# Varying a nanobody against a sigma-70 region 4 domain protein

The starting design was a 118-residue nanobody that placed all three CDR loops against a mostly helical site on its target, an RNA polymerase sigma-70 region 4 domain-containing protein from Methanobrevibacter sp.

Target sequence: MEYRKILINSGLSVFEMSDLIDSWIFSERDRFLLKRILLDSISYEKVSEEIGLSVRQTKRAAIKGMKILLDHIET

Starting nanobody: QVQLVESGGGLVQPGGSLRLSCAASGFTFIVYSMNWYRQVPGQGLEWVTSIGVLERTKYADSVKGRFTVSRDNPKSTVSLQMNSLKPEDTGVYYCMARHLVFGGIQHWGQGTQVTVSS

This is the structural model for those sequences.
Amino acid sequence: MEYRKILINSGLSVFEMSDLIDSWIFSERDRFLLKRILLDSISYEKVSEEIGLSVRQTKRAAIKGMKILLDHIET
Amino acid sequence: QVQLVESGGGLVQPGGSLRLSCAASGFTFIVYSMNWYRQVPGQGLEWVTSIGVLERTKYADSVKGRFTVSRDNPKSTVSLQMNSLKPEDTGVYYCMARHLVFGGIQHWGQGTQVTVSS
């Protein structure tokens, strides 16, 4: 539900967030997607156009990726 | 200013139930894991249960199946439902918030007394 809000307010730097994404997200599409919404503050609507998915598919992919990131932070 | 305030403690007979609540303010609740500890008379602090930012829960073996932790992020509260209480559950129960990224950042409540006695 609030995974993006948690990550953005987590206190991670841009570098730490970028490193986290590169370390745990294998798909180039999903790396791009996560960097756009988490680092560049781009809306899901805009990112969906950039990657060629529906907005719903884009949100689903983002939520999956953000959960992976949070799983690796919350140990 | 950071504050955690526990409530819901009291005196209960063995086999009874209590629901503890912890109200948080002054910090960004959603980026903290929430934890319950207890101070049993004559012993150190004992970890009881935790609920993470993804709402995954963990329980000490001594309370599994009897206690249920939950969090309400819109209300910035965490709750502990305690069922089938035993005299050994007697103690002061503390709420603790630990920052997701900077785990050394911790906030503690003042505690609430739970007494399980005939």

All structures and binding effects described here were computed, and none was measured. Numbering runs sequentially along each chain and follows no antibody scheme.

CDR1 lay along the target's N-terminal helix, with I30 and V31 covering target K5, I6 and N9. CDR2 reached from that helix to the C-terminal one, where the backbone of binder V53 hydrogen-bonded to target E74. CDR3 spanned target I73, E74 and the S10–L12 loop. This design was the initial lead.

## G52D and R56P

In CDR2, G52 grazed target E74, while R56 formed a salt bridge with target D71 near the like-charged K67. The substitutions were predicted to be very harmful, and the variant could not be placed reliably. Proline cannot make that salt bridge, and aspartate may have been repelled by E74.

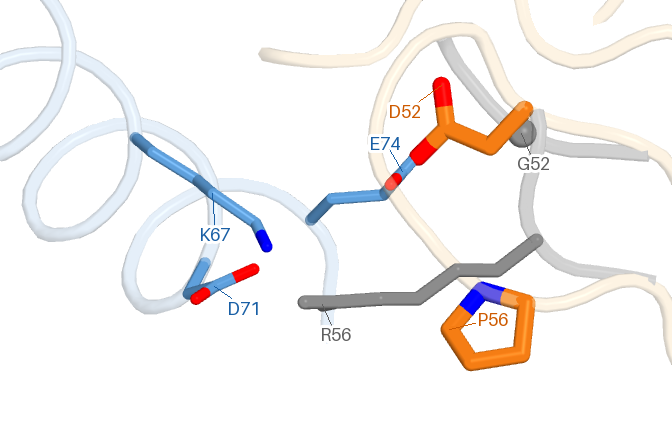
G52D and R56P overlaid on the starting pose near target K67, D71 and E74, with old side chains gray, new ones orange and target residues blue. Only one of the repeated predictions is pictured each time, with dashes for its possible hydrogen bonds; the discussion ignores those that don't recur across predictions.

## S33L and V101M

S33 in CDR1 brushed target E74, and V101 in CDR3 rested on target S10 and L12. Together the substitutions were expected to hurt binding. L33 now pressed against E74, and M101 kept valine's partners while reaching target I73. The added contacts do not explain the decline, although leucine may have hindered hydration of the glutamate.

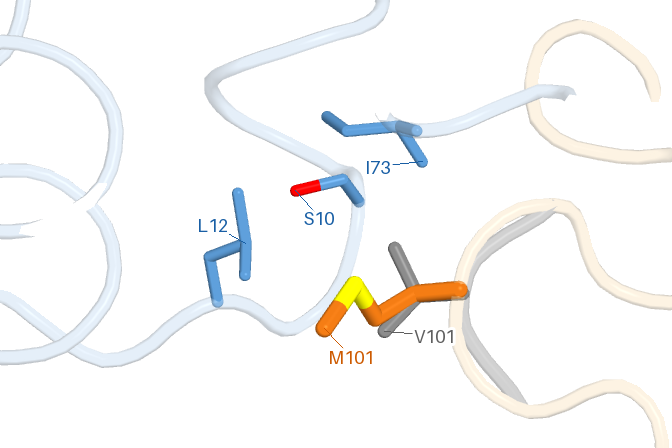
V101M beside target S10, L12 and I73.

## I30L and L100N

I30 in CDR1 lay against target K5 and I6, and L100 in CDR3 against target I73 and E74. This pair was predicted to weaken binding greatly, leaving the pose uncertain. Polar asparagine is probably a poor partner for I73, though moving the side-chain branch at binder position 30 could also have mattered.

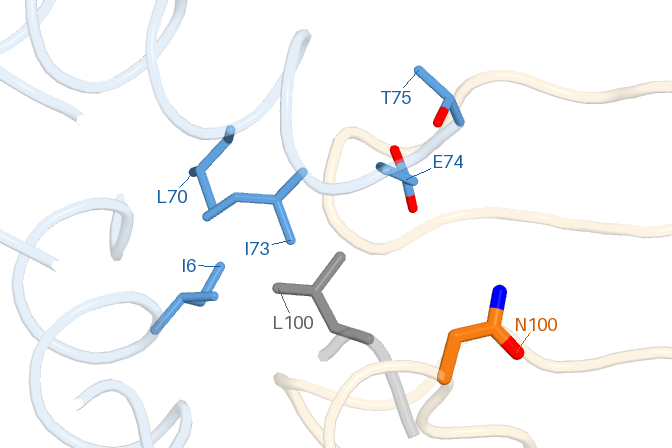
L100N overlaid on the starting pose among target I6, L70, I73 and E74.

## S33H and V101I

Here histidine replaced the serine at the edge of target E74, and isoleucine replaced the valine on target S10 and L12. The combination was expected to hurt badly, and no dependable binding mode emerged. Both side chains grew, so crowding is one possible cause.

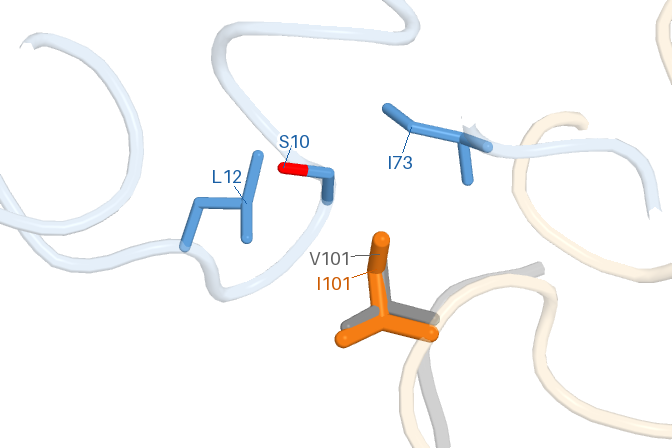
V101I near target S10, L12 and I73.

## F102H and G103R

In CDR3, F102 lay over target G11, and G103 had no lasting contact. The substitutions were predicted to be helpful, and this design became the current lead.

R103 leaned on target E74 and hydrogen-bonded to the backbone of I73 and E74, while H102 only skimmed G11. Binder V31 also gained contact with target S10, and V53 nestled against E74. Arginine plausibly suited this spot because a helix's C-terminal end exposes carbonyl oxygens, but neither substitution was tested alone.

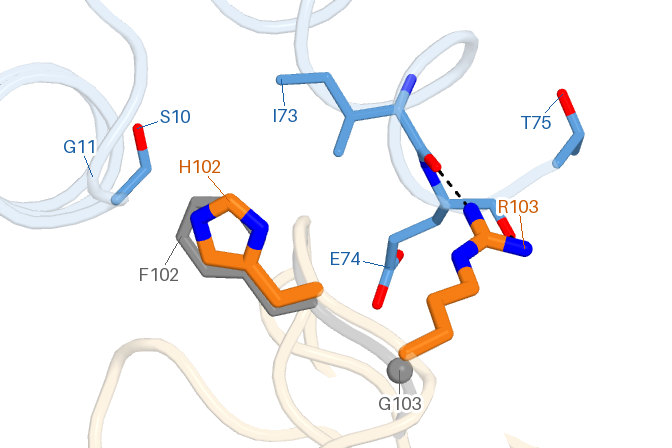
F102H and G103R with target S10, G11, I73, E74 and T75.

## V53L and L54W

V53 touched target I6 and E74 and made its backbone hydrogen bond. Its CDR2 neighbor L54 sat among target Y3, K67, L70 and D71. Enlarging both was predicted to be severely harmful relative to the current lead. No trustworthy pose was found, perhaps because the extra bulk pushed the loop away from the helices.

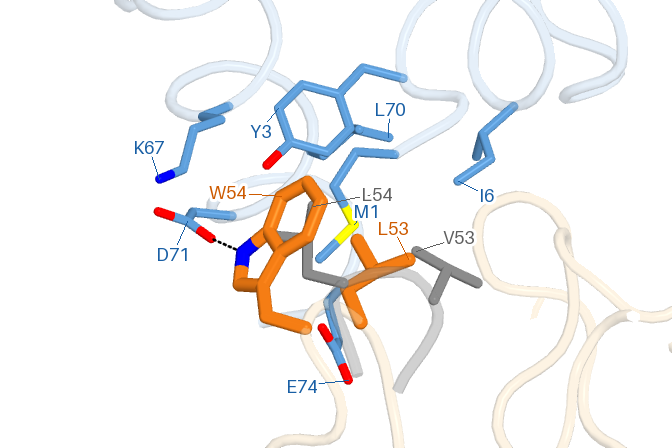
V53L and L54W among target Y3, I6, K67, L70, D71 and E74.

## L54H and L100Y

These substitutions replaced the CDR2 leucine beside target Y3 and L70 and the CDR3 leucine on target I73 and E74. Binding was predicted to weaken sharply, and the nanobody's position became unclear. Both new rings carry polar groups, which may have been costly to bury against hydrophobic residues.

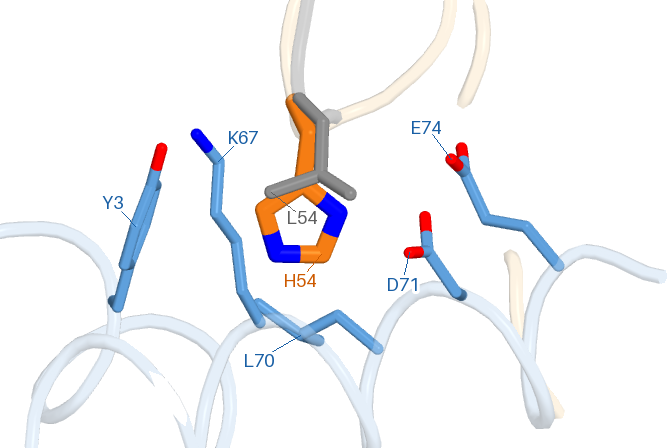
L54H overlaid on the lead's pose near target Y3, K67, L70 and D71.

## S33G and H99R

Both original residues were peripheral, with S33 just reaching target E74 and H99 in CDR3 just reaching target S10. Changing them was expected to hurt considerably and gave no reliable pose. Such faint contacts do not account for this, so the residues may have helped shape the loops.

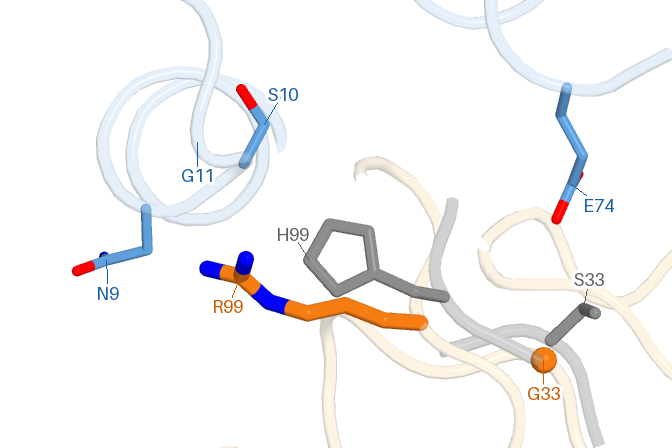
S33G and H99R near target N9, S10, G11 and E74.

## I30Y and L100A

Tyrosine replaced the isoleucine on target K5 and I6, while alanine replaced the leucine on target I73 and E74. The predicted effect was very harmful, with no well-defined complex. Alanine probably left hydrophobic surface uncovered, and tyrosine may have fitted poorly against the N-terminal helix.

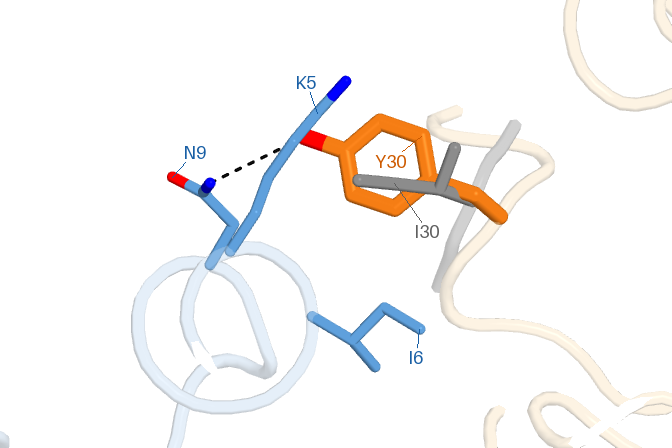
I30Y beside target K5, I6 and N9.

## L100F and H102F

L100 contacted target I73 and E74, and H102, here returned to phenylalanine, lightly touched target G11. The pair was predicted to strengthen binding and joined G103R in the current lead.

F100 reached target I6, S10, L70 and I73, and F102 settled back onto G11. A nonpolar ring spanning both helices may have outweighed the contacts that faded, those of binder V31 with target S10 and binder V101 with target L12. The share owed to each phenylalanine remained unknown.

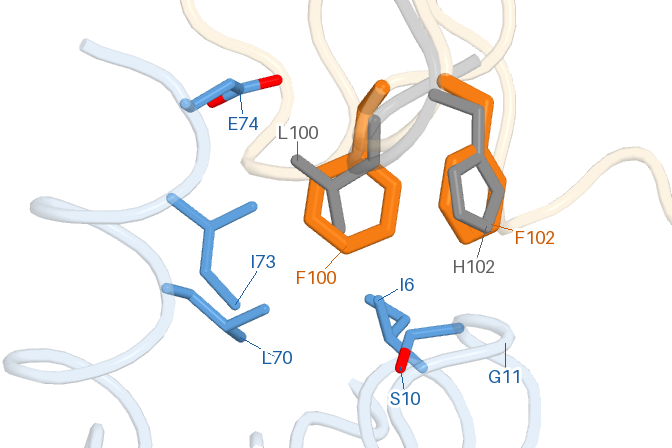
L100F and H102F with target I6, S10, G11, L70, I73 and E74.

## F100W and V101I

F100 occupied the patch formed by target I6, S10, L70 and I73, while V101 now only skirted target S10, L12 and I73. These substitutions were expected to hurt greatly, and the variant had no convincing pose. Tryptophan may have overfilled the patch, although V101I had also appeared in an earlier unfavorable pair.

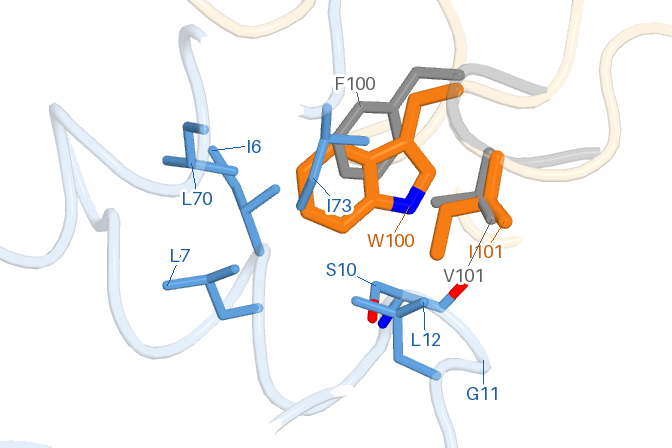
F100W and V101I overlaid on the lead's pose near target I6, S10, L12, L70 and I73.

## G52V and F100Y

G52 was still at the fringe of target E74, and F100 lay between the target's helices. The pair was predicted to weaken binding substantially, leaving its placement unresolved. Tyrosine's hydroxyl may have lacked a partner near target I6 and L70, or the branched valine may have strained CDR2.

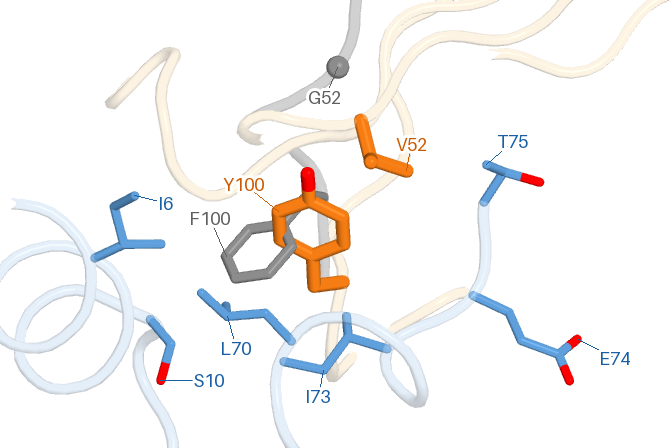
G52V and F100Y near target I6, S10, L70, I73 and E74.

## I30L, V101G and F102W

I30 covered target K5 and I6, V101 brushed target S10, L12 and I73, and F102 lay on target G11. The trio was predicted to be highly harmful and yielded no credible pose. Glycine could have loosened CDR3 and tryptophan could have crowded the target loop, while I30L again came with other changes that obscured its role.

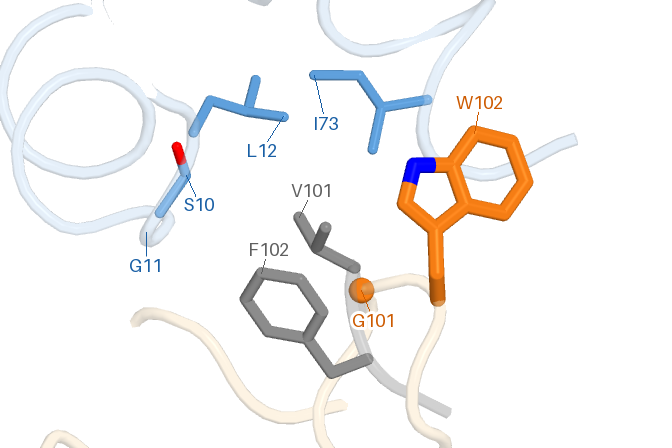
V101G and F102W overlaid on the lead's pose near target S10, G11, L12 and I73.

## L54K and F100I

In the current lead, L54 touched target Y3, L70 and D71, and F100 touched target I6, S10, L70 and I73. Replacing both was expected to hurt binding severely.

The new polar contacts nevertheless looked attractive. K54 formed a salt bridge with target D71, hydrogen-bonded to the K67 backbone and stayed on L70. Binder R56 was no longer close to target K67, and V101 regained target L12. However, K54 lost Y3, and I100 reached only I73 and E74. The lost hydrophobic packing probably mattered more than these gains.

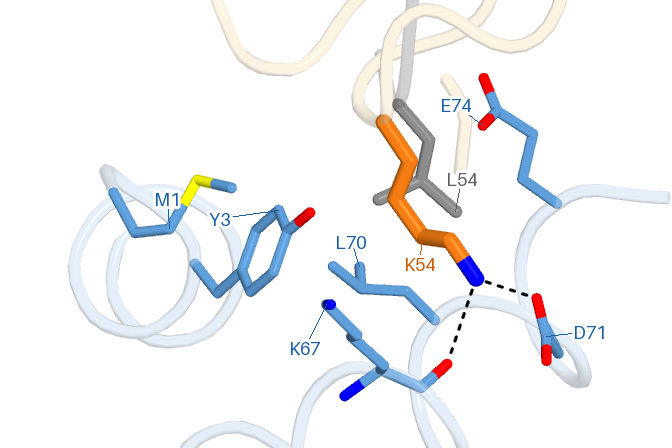
L54K among target Y3, K67, L70 and D71.

## T28I, G52K and K58T

T28 in CDR1 had marginal contact with target N9, as G52 did with target E74, while K58 in CDR2 had no persistent partner. The substitutions were expected to help, and all three were carried into the current lead.

I28 sat against N9 and K52 against E74, while T58 still made no stable contact. Target E74 also gained a hydrogen bond from the backbone of binder L54 and contact with binder F100. Lysine's flexibility and positive charge may suit this acidic spot, although no salt bridge was seen. The benefit could not be assigned to any one substitution.

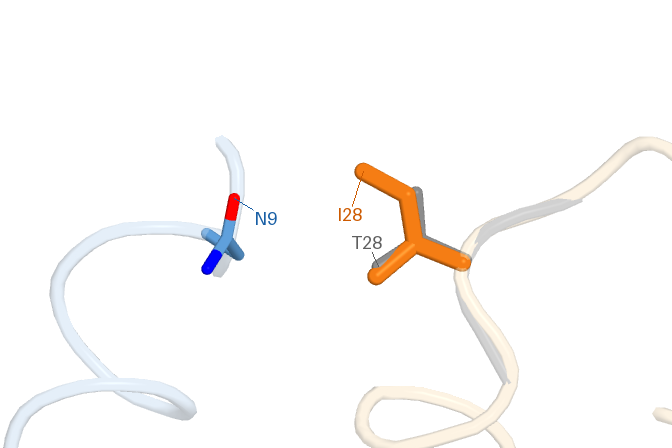
T28I beside target N9.

## K52N, L54F and V101A

K52 lay along target E74, L54 contacted target Y3 and L70 while bonding to E74 through its backbone, and V101 rested on target S10. A large weakening of binding was predicted, with no settled pose. Removing the charge near E74, adding a rigid ring near Y3 and trimming the contact with S10 could each have contributed.

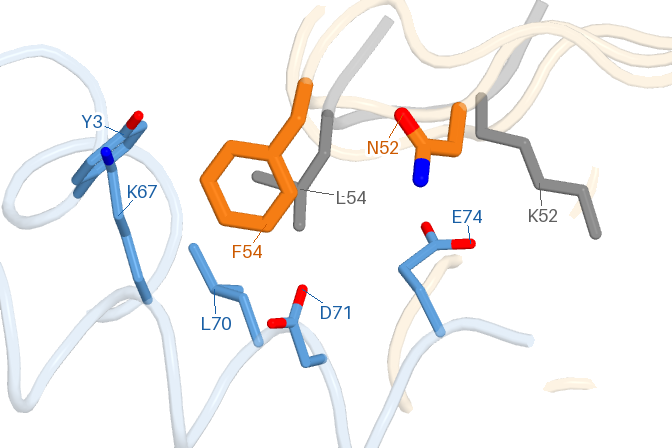
K52N and L54F near target Y3, K67, L70, D71 and E74.

## V53L and R103K

V53 touched target I6 and kept its backbone hydrogen bond to E74, which binder R103 by now only grazed. Though chemically conservative, the pair was predicted to be very harmful, and the complex could not be modelled with confidence. Leucine, present here in a second unfavorable pair, may have displaced the CDR2 backbone, but a cost from R103K cannot be excluded.

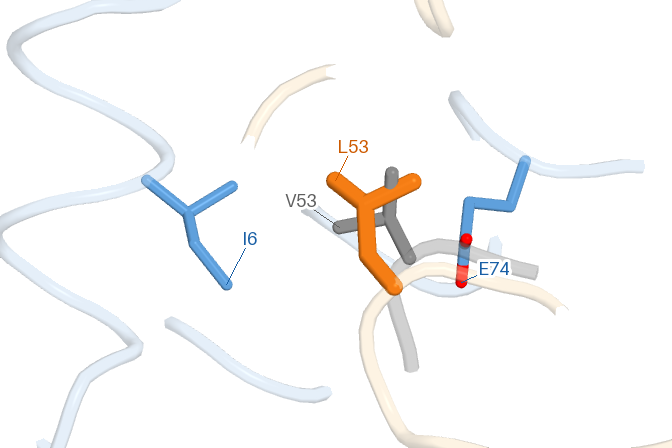
V53L beside target I6 and E74.

## What the predictions favor at this site

The best design carried T28I, G52K, K58T, L100F and G103R. It was predicted to bind much more strongly than the starting nanobody, with a confidently modelled interface.

Final nanobody: QVQLVESGGGLVQPGGSLRLSCAASGFIFIVYSMNWYRQVPGQGLEWVTSIKVLERTTYADSVKGRFTVSRDNPKSTVSLQMNSLKPEDTGVYYCMARHFVFRGIQHWGQGTQVTVSS

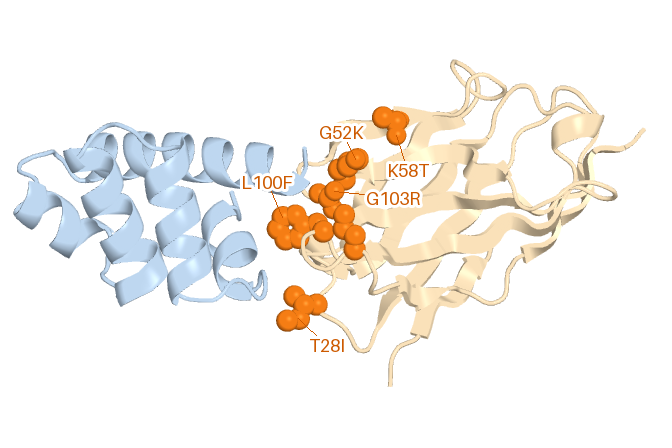
The final complex, with the target pale blue, the nanobody pale orange and side chains that differ from the start as orange spheres.

The predictions favored well-fitted nonpolar side chains across the two helices. Binder F100 covered target I6, S10, L70, I73 and E74, while V53 met target I6 and L54 met target Y3 and L70. Binder I28, I30 and V31 lined the N-terminal helix, and V101 and F102 covered target S10 and G11.

Around the acidic end of the target, the favored designs offered positive side chains and backbone hydrogen bonds. Binder R56 paired with target D71, K52 and R103 lay near target E74, and the backbones of binder V53 and L54 bonded to that same glutamate.

Because substitutions always came in groups, the cautions are tentative. The predictions argued against extra bulk at binder positions 53 and 54, against replacing I30, S33 or V101, and against small, polar or oversized residues at position 100. They also disfavored giving up hydrophobic coverage in exchange for an added salt bridge.